Designing a nanobody against a bacterial EVE domain protein

The site on this bacterial EVE domain-containing protein posed a problem of mixed chemistry. Across a strand, a loop and an adjoining helical stretch, nonpolar side chains lay close to glutamates, asparagines and a histidine. A binder had to cover the greasy parts without stripping water from polar groups and leaving them unpaired.

The target sequence: MDHIVYVDTQSREMEQLLKGEKIMIVRTASGRKIPFNRVENGDRLFFTQNNGEGLILASALVKQVTQFGPVNRELSFEILKNHQSQLNLSERQFNRWGGKRYLVLVEMDSLQKIHPFKFNRSAFHNMDDWLPVGNIETVKE

The starting nanobody: QVQLQESGGGLVQPGGSLRLSCAASGSTISSKIVGWYRQPPGKQREWVATITSDGSANYADSVKGRFAISRDNAKNTVYLQMNDLKPEDTAVYYCNAFKRGKPSWGQGTQVTVSS

Here is the predicted structure of the unmutated complex.
Amino acid sequence: MDHIVYVDTQSREMEQLLKGEKIMIVRTASGRKIPFNRVENGDRLFFTQNNGEGLILASALVKQVTQFGPVNRELSFEILKNHQSQLNLSERQFNRWGGKRYLVLVEMDSLQKIHPFKFNRSAFHNMDDWLPVGNIETVKE
Amino acid sequence: QVQLQESGGGLVQPGGSLRLSCAASGSTISSKIVGWYRQPPGKQREWVATITSDGSANYADSVKGRFAISRDNAKNTVYLQMNDLKPEDTAVYYCNAFKRGKPSWGQGTQVTVSS
């Protein structure tokens, strides 16, 4: 299963990934929002920035998925704190993702910069920042 | 660095009970967050329960009401009481402990629920 994952331009998240400073991605919500129960070990991640360019710039393998929920607000923040050495969240990102009832922590392997390509967003009818796409070739422009 | 060893696994019939122990050595566990995880055959590891240093417990929906996590800081040990066991609870059970930085993991204990 391939996934397109939007990373935060303001926090320079793409640069952190490419430098190996971030080896884990988190997504959280009040309910079981994608990618909860939709991402598994061995899946591929394709990274794009949230700057509107639609360019896939890097890829990685999912090494380990850990999901929590339902958890209370305090434990939700503690989970992020205890994984911060892998997540490398900015203060803004910590506050964005922290305190939610459901968490998906995705540890990555084999992070690599790839030759950039655009993908076709028009097949997706939402503004989600994590898109399960099946095979990336089906959405590559 | 804390070292963790799980014990208490075994073969049990459906509906039965087991109590798992996560014994710590090398440092105290009292200030750490301790979790139980399990890896079913051919599947990825999944979260089961977590207990904070102050004793607050959280559970995955699949085990809520059947499992209870507790800590005994005097014995430097965390427990997972598993009641009303089902075949889908069959897995290797791991504990981990962390406060800051990378978690420490145990080696695991096998739980098999089979008639």
């Amino acid at each position: 299963m391939d996934h397109i994952v939007y990373v935060d331009t303001q926090s320079r998240e793409m640069e952190q990934l490419l430098k190996g400073e971030k080896i884990m991605i988190v997504r959280t919500a009040s309910g079981r929002k994608i990618p909860f129960n939709r991402v598994e070990n061995g899946d591929r991640l394709f990274f794009t920035q949230n700057n509107g360019e639609g360019l896939i710039l890097a890829s990685a393998l999912v090494k380990q998925v850990t999901q929590f929920g339902p958890v209370n607000r305090e434990l939700s923040f503690e989970i992020l704190k205890n994984h911060q050495s892998q997540l490398n969240l900015s203060e803004r990102q910590f506050n964005r993702w922290g305190g939610k009832r459901y968490l998906v922590l995705v540890e990555m392997d084999s992070l690599q910069k790839i030759h950039p390509f655009k993908f076709n967003r028009s097949a997706f009818h939402n503004m989600d920042d994590w898109l399960p796409v099946g095979n990336i070739e089906t959405v590559k422009e | 660095q804390v070292q963790l060893q799980e014990s208490g696994g075994g073969l049990v019939q459906p509906g039965g009970s087991l109590r798992l122990s996560c014994a710590a050595s090398g440092s105290t566990i009292s200030s750490k967050i301790v979790g139980w995880y399990r890896q079913p055959p051919g599947k990825q590891r999944e979260w089961v329960a977590t207990i904070t240093s102050d004793g607050s417990a959280n559970y995955a929906d699949s085990v809520k009401g059947r499992f209870a996590i507790s800590r005994d800081n005097a014995k430097n040990t965390v427990y997972l009481q598993m009641n009303d066991l089902k075949p889908e609870d069959t897995a290797v059970y791991y504990c981990n402990a962390f406060k800051r930085g990378k978690p420490s993991w145990g080696q695991g204990t096998q739980v098999t629920v089979s008639s």

None of these nanobodies was made or assayed, so every structure and binding effect is a prediction. Residues are numbered sequentially along each chain, not by an antibody scheme.

In the starting model, the binder's framework residues Y37 and W47 lay against target F68, its Q44 hydrogen-bonded to the backbone of target N41, and its D61 formed a salt bridge with target R32. From the binding loops (CDRs), I33 met target E78, T50 and N58 met target L75, and F98 rested on target N82 and H83. Each variant was built on the best design so far, the parent sequence, and compared with it.

The first variant combined I33→R in CDR1 with S56→Y in CDR2 and was predicted to be strongly deleterious. Binder I33 had packed against target E78, while S56 had only grazed target N72. Arginine might have been expected to pair with the glutamate, but the variant could not be placed reliably on the target, and neither swap could be blamed alone.

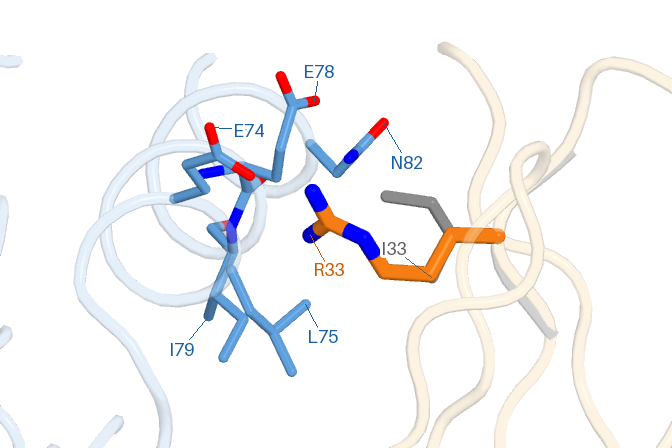
The I33→R swap overlaid on the parent's pose near target E74, L75, E78, I79 and N82, with the old side chain gray, the new one orange and target residues blue. Here and below, any dashes link polar atoms that lie close in one sampled model; the description keeps to bonds found in a majority of the models.

Pairing T50→D with S56→N, both in CDR2, gave a far poorer predicted binder with no dependable pose. Binder T50 had rested on target L75, and S56 had sat at the edge of target N72. Pressing a carboxylate against leucine is usually costly, although the second swap may also have contributed.

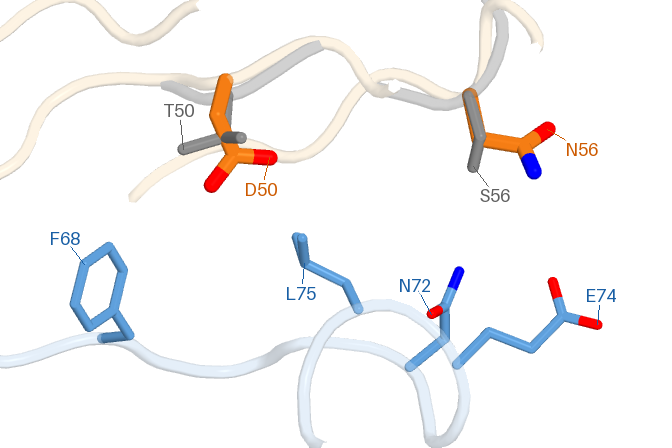
T50→D and S56→N overlaid on the parent's pose, with target F68, N72, E74 and L75.

The CDR3 swap F98→Y was computed to be favorable. Tyrosine kept the ring's packing against target N82 and H83 and added a hydrogen bond to H83. An aromatic ring with a polar tip seemed to suit this polar stretch of helix, and the variant became the parent sequence.

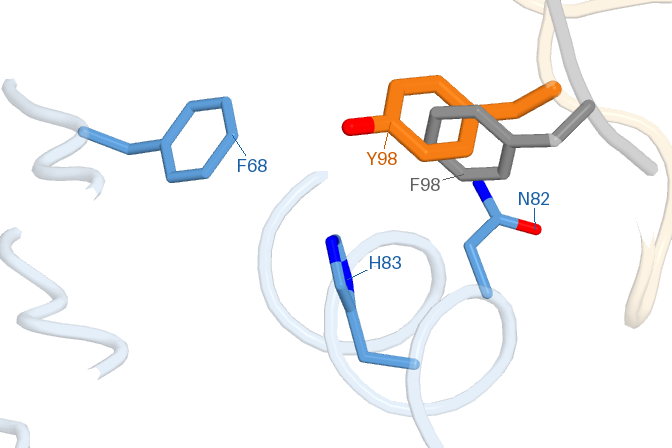
F98→Y beside target F68, N82 and H83.

With Y98→R and R100→W together in CDR3, the modelled interface deteriorated sharply. No trustworthy complex emerged once the ring facing target N82 and H83 was gone. Binder R100 had no stable target contact in the parent sequence, but that did not rule out a cost to replacing it.

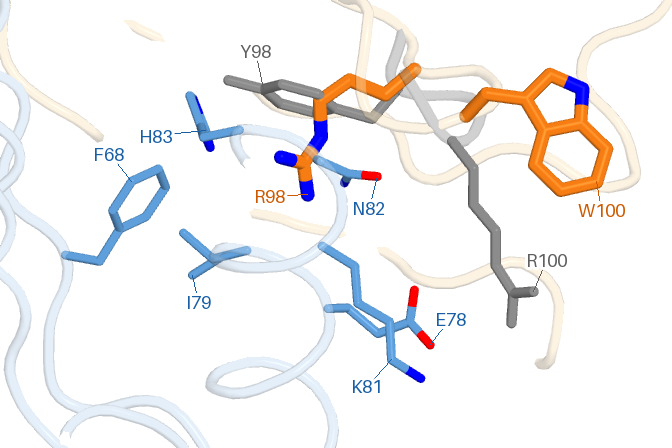
Y98→R and R100→W superimposed on the parent's pose, near target E78, K81, N82 and H83.

G101→S, also in CDR3, was predicted to be harmful. Glycine had brushed target N82, whereas serine made no lasting contact, though binder Y98 gained packing on target F68. The loop may have relied on glycine's backbone freedom.

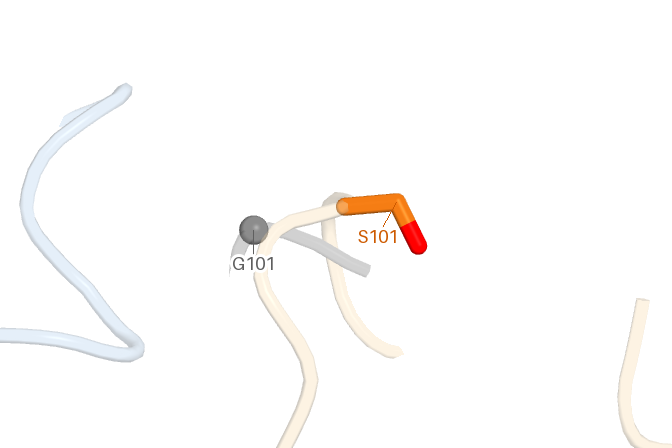
G101→S, with no target residue near enough to be drawn.

Y98→H was computed to be highly unfavorable, and its binding geometry was uncertain. Histidine is aromatic and can form hydrogen bonds, but its smaller, more polar ring may not have covered target N82 and H83 as tyrosine had.

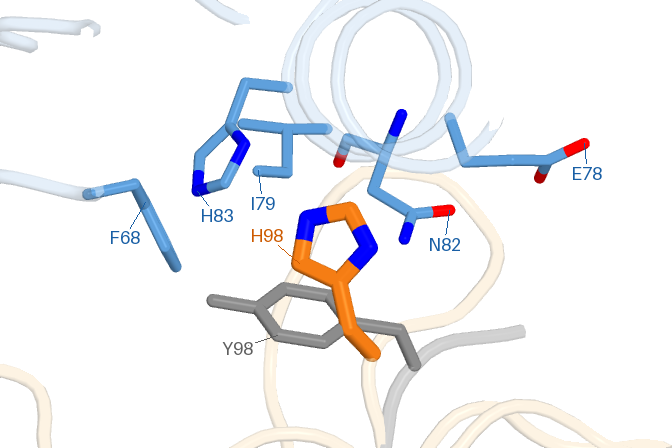
Y98→H laid over the parent's pose, with target F68, I79, N82 and H83.

The CDR2 swap S56→L made a much poorer predicted binder, with no reliable placement. Serine had only skimmed target N72, so the contacts did not explain a loss this large.

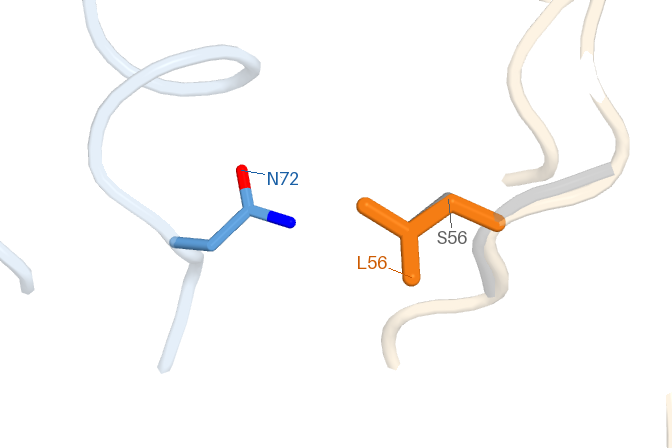
S56→L overlaid on the parent's pose beside target N72.

A variant carrying T50→L and R100→S was predicted to be very harmful. Leucine looked like a natural partner for target L75, where binder T50 had packed, yet no convincing pose resulted. It may have been too bulky, or CDR3 may have needed R100 despite its lack of a steady target contact.

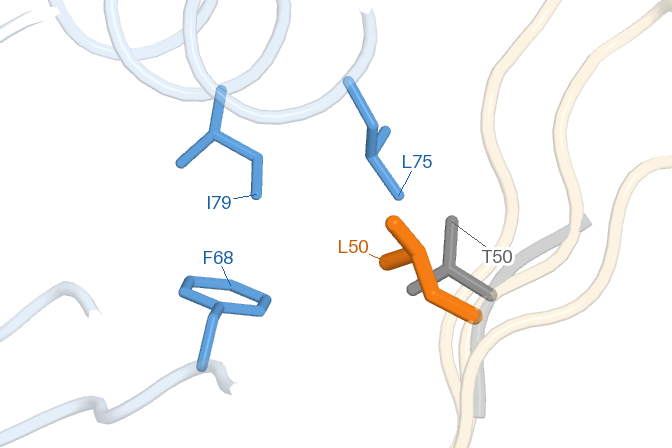
T50→L among target F68, L75 and I79.

After N58→G in CDR2, the modelled interface deteriorated severely. Asparagine had packed on target V71 and L75 and hydrogen-bonded to the backbone of target N72. Glycine has no side chain for either job, which probably explained the lack of a well-defined complex.

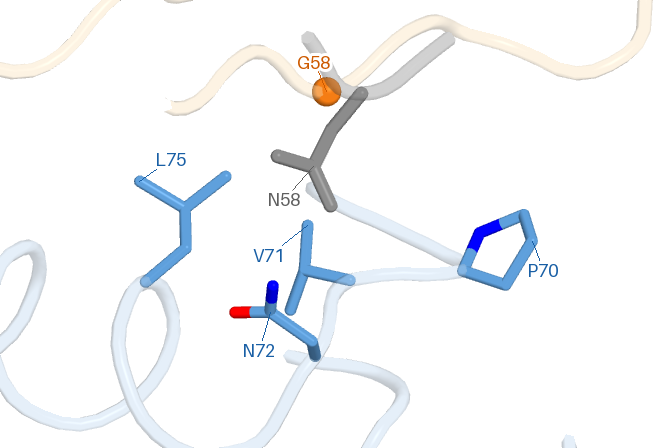
N58→G with target P70, V71, N72 and L75.

At the same position, N58→W was computed to be unfavorable. Tryptophan lay across target V71, N72 and L75 but gave up the hydrogen bond, and binder I33 lost contact with target L75. Elsewhere, binder Y37 and R45 gained packing on target T66 and Q64, respectively, and the backbone of binder G101 bonded to target S85. These scattered changes suggested that the nanobody had shifted.

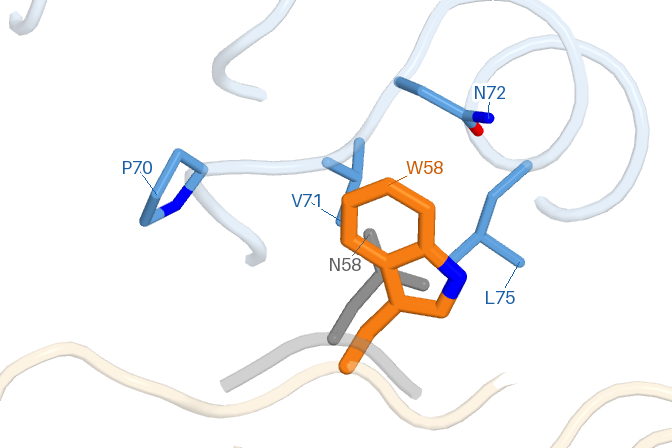
N58→W beside target P70, V71, N72 and L75.

Y98→S was predicted to be strongly deleterious and left the pose unresolved. Serine retained a hydroxyl but presumably lacked both the reach to bond with target H83 and the surface to cover target N82.

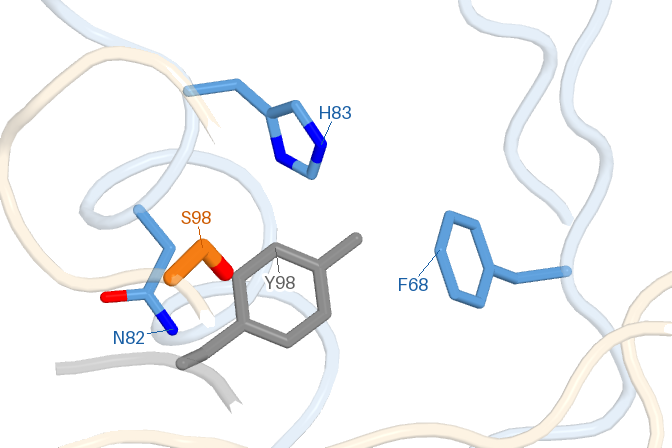
Y98→S near target F68, N82 and H83.

The N58→I variant was a far poorer predicted binder, with no credible docking. Isoleucine matched the nonpolar character of target V71 and L75, but its side chain could not bond to the backbone of target N72, and its branched shape may have fitted badly.

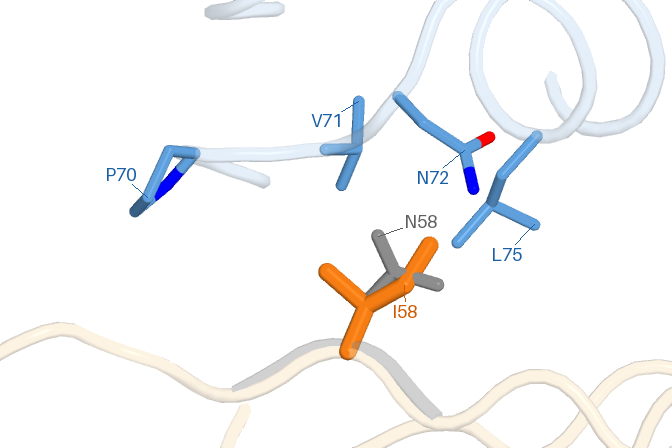
N58→I superimposed on the parent's pose, with target P70, V71, N72 and L75.

T52→A in CDR2 was predicted to be neutral. Threonine had lightly touched target L75, and alanine did the same while also grazing target E78, to which binder S53 gained a hydrogen bond. With no clear net gain, the swap was not carried forward.

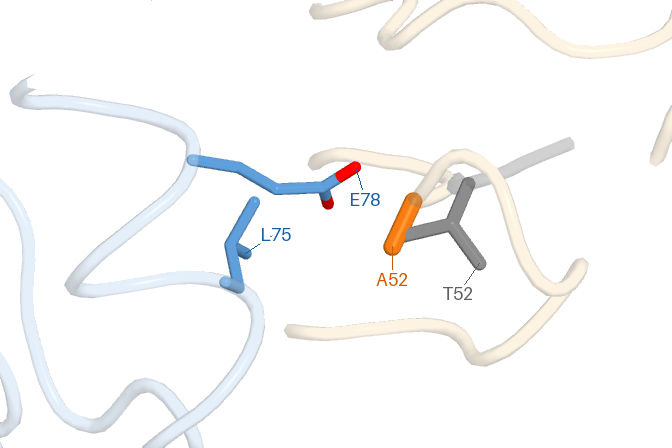
T52→A next to target L75 and E78.

On its own, R100→W was computed to be highly unfavorable, yielding no dependable complex. Arginine had held no steady target contact in the parent sequence, so lost contacts were no explanation. An effect on the shape of CDR3 was one possibility.

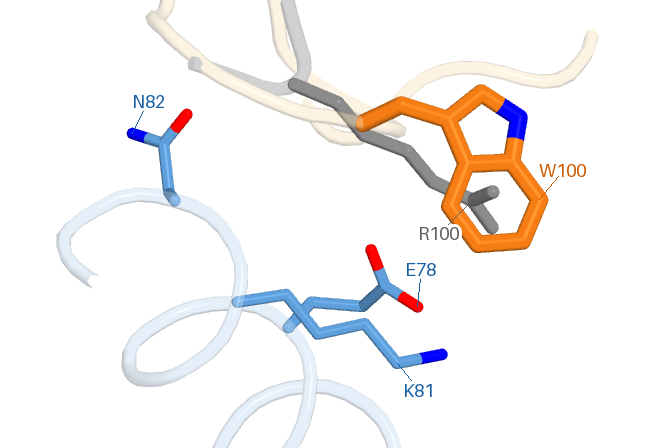
R100→W with target E78, K81 and N82.

When Y59→F in CDR2 was combined with Y98→W in CDR3, the modelled interface improved. Binder Y59 had skimmed target G69 and P70, while F59 brushed only P70. Tryptophan kept the packing on target N82 and H83 without tyrosine's hydrogen bond. Its broader ring may have compensated, though neither swap was tried alone. Both entered the parent sequence.

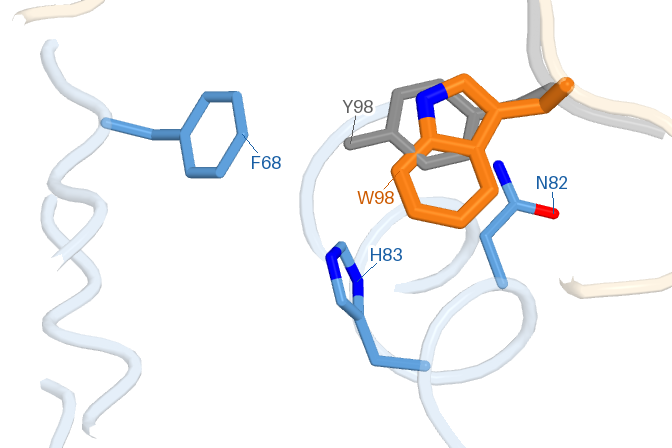
Y98→W beside target F68, N82 and H83.

N58→V was predicted to be very harmful, and no reliable pose was found. Like isoleucine, valine branches close to the backbone and has no side-chain hydrogen bond to offer target N72. It probably covered too little of target V71 and L75 to make up for that.

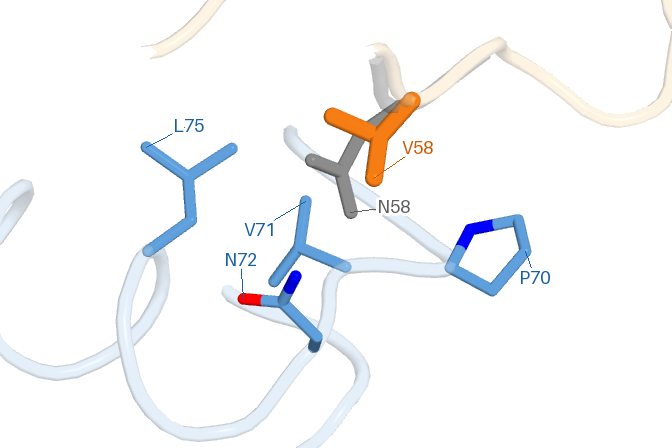
N58→V laid over the parent's pose, near target P70, V71, N72 and L75.

Together, T50→Y and G101→N produced a much poorer predicted binder that could not be placed with confidence. Binder T50 had packed on target L75, and G101 had grazed target N82 and S85. Both swaps added bulk, and either could have crowded the interface or distorted a loop.

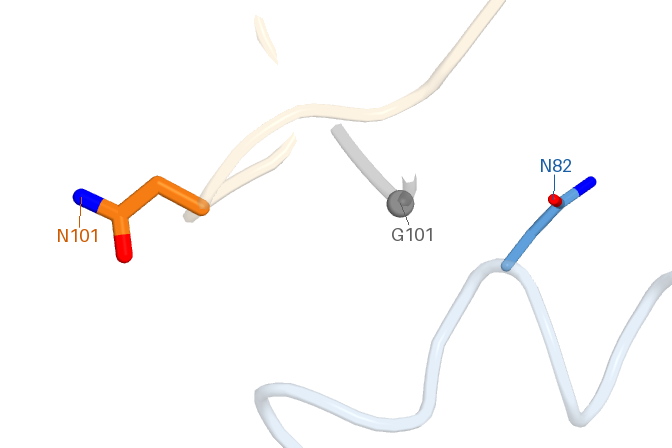
G101→N overlaid on the parent's pose beside target N82.

The combination of I33→L and N58→W was predicted to be beneficial, and both swaps were kept. Leucine packed on target L75 and E78, as isoleucine had. Tryptophan traded asparagine's hydrogen bond for packing on target N72 while still covering V71 and L75. Earlier, N58→W alone had been computed to be unfavorable and had cost binder position 33 its contact with target L75, which here survived. Leucine may have accommodated the large ring better, but the parent sequence had also acquired F59 and W98, so the cause was not isolated.

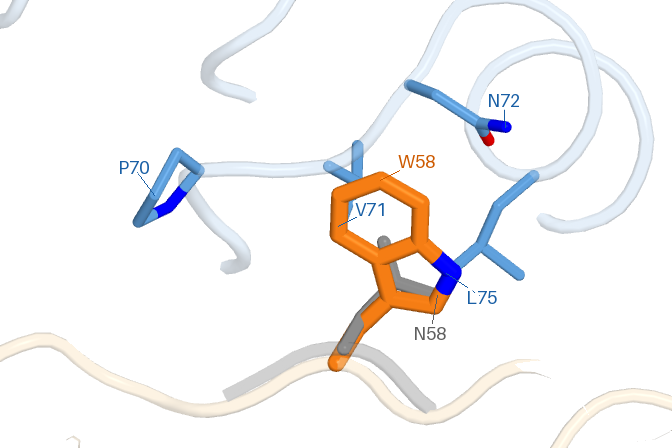
N58→W among target P70, V71, N72 and L75.

That variant was the best overall. Carrying I33→L, N58→W, Y59→F and F98→W, it was a far better predicted binder than the starting nanobody, with a confidently modelled interface.

The final sequence: QVQLQESGGGLVQPGGSLRLSCAASGSTISSKLVGWYRQPPGKQREWVATITSDGSAWFADSVKGRFAISRDNAKNTVYLQMNDLKPEDTAVYYCNAWKRGKPSWGQGTQVTVSS

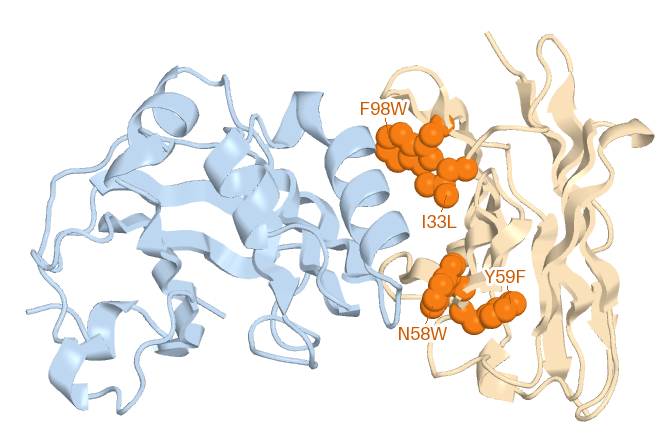
The whole final complex, with the target pale blue, the binder pale orange and the side chains that differ from the start as orange spheres.

Against this target, the predictions favored broad aromatic side chains at two binder positions. Position 98, facing target N82 and H83, did well with tyrosine or, alongside F59, tryptophan, and poorly with histidine or serine. Position 58, over target V71, N72 and L75, suited hydrogen-bonding asparagine or, in the company of L33, F59 and W98, tryptophan, but not glycine, valine or isoleucine. An aliphatic residue at binder position 33 and the compact T50 and T52 completed the packing around target L75. The framework supplied Y37 and W47 on target F68, Q44 at target N41 and D61 paired with target R32, though none was varied. Also untested was binder D54, which ended near the like charge of target E74.

The predictions argued against leucine at binder position 56, tryptophan at 100 and serine at 101, even though those positions made little direct contact. Arginine at 33 or 98 and charge or bulk at 50 also looked risky, but appeared only in paired swaps. Overall, the models favored keeping those small residues and R100 in place while laying large rings over the target's loop and helix.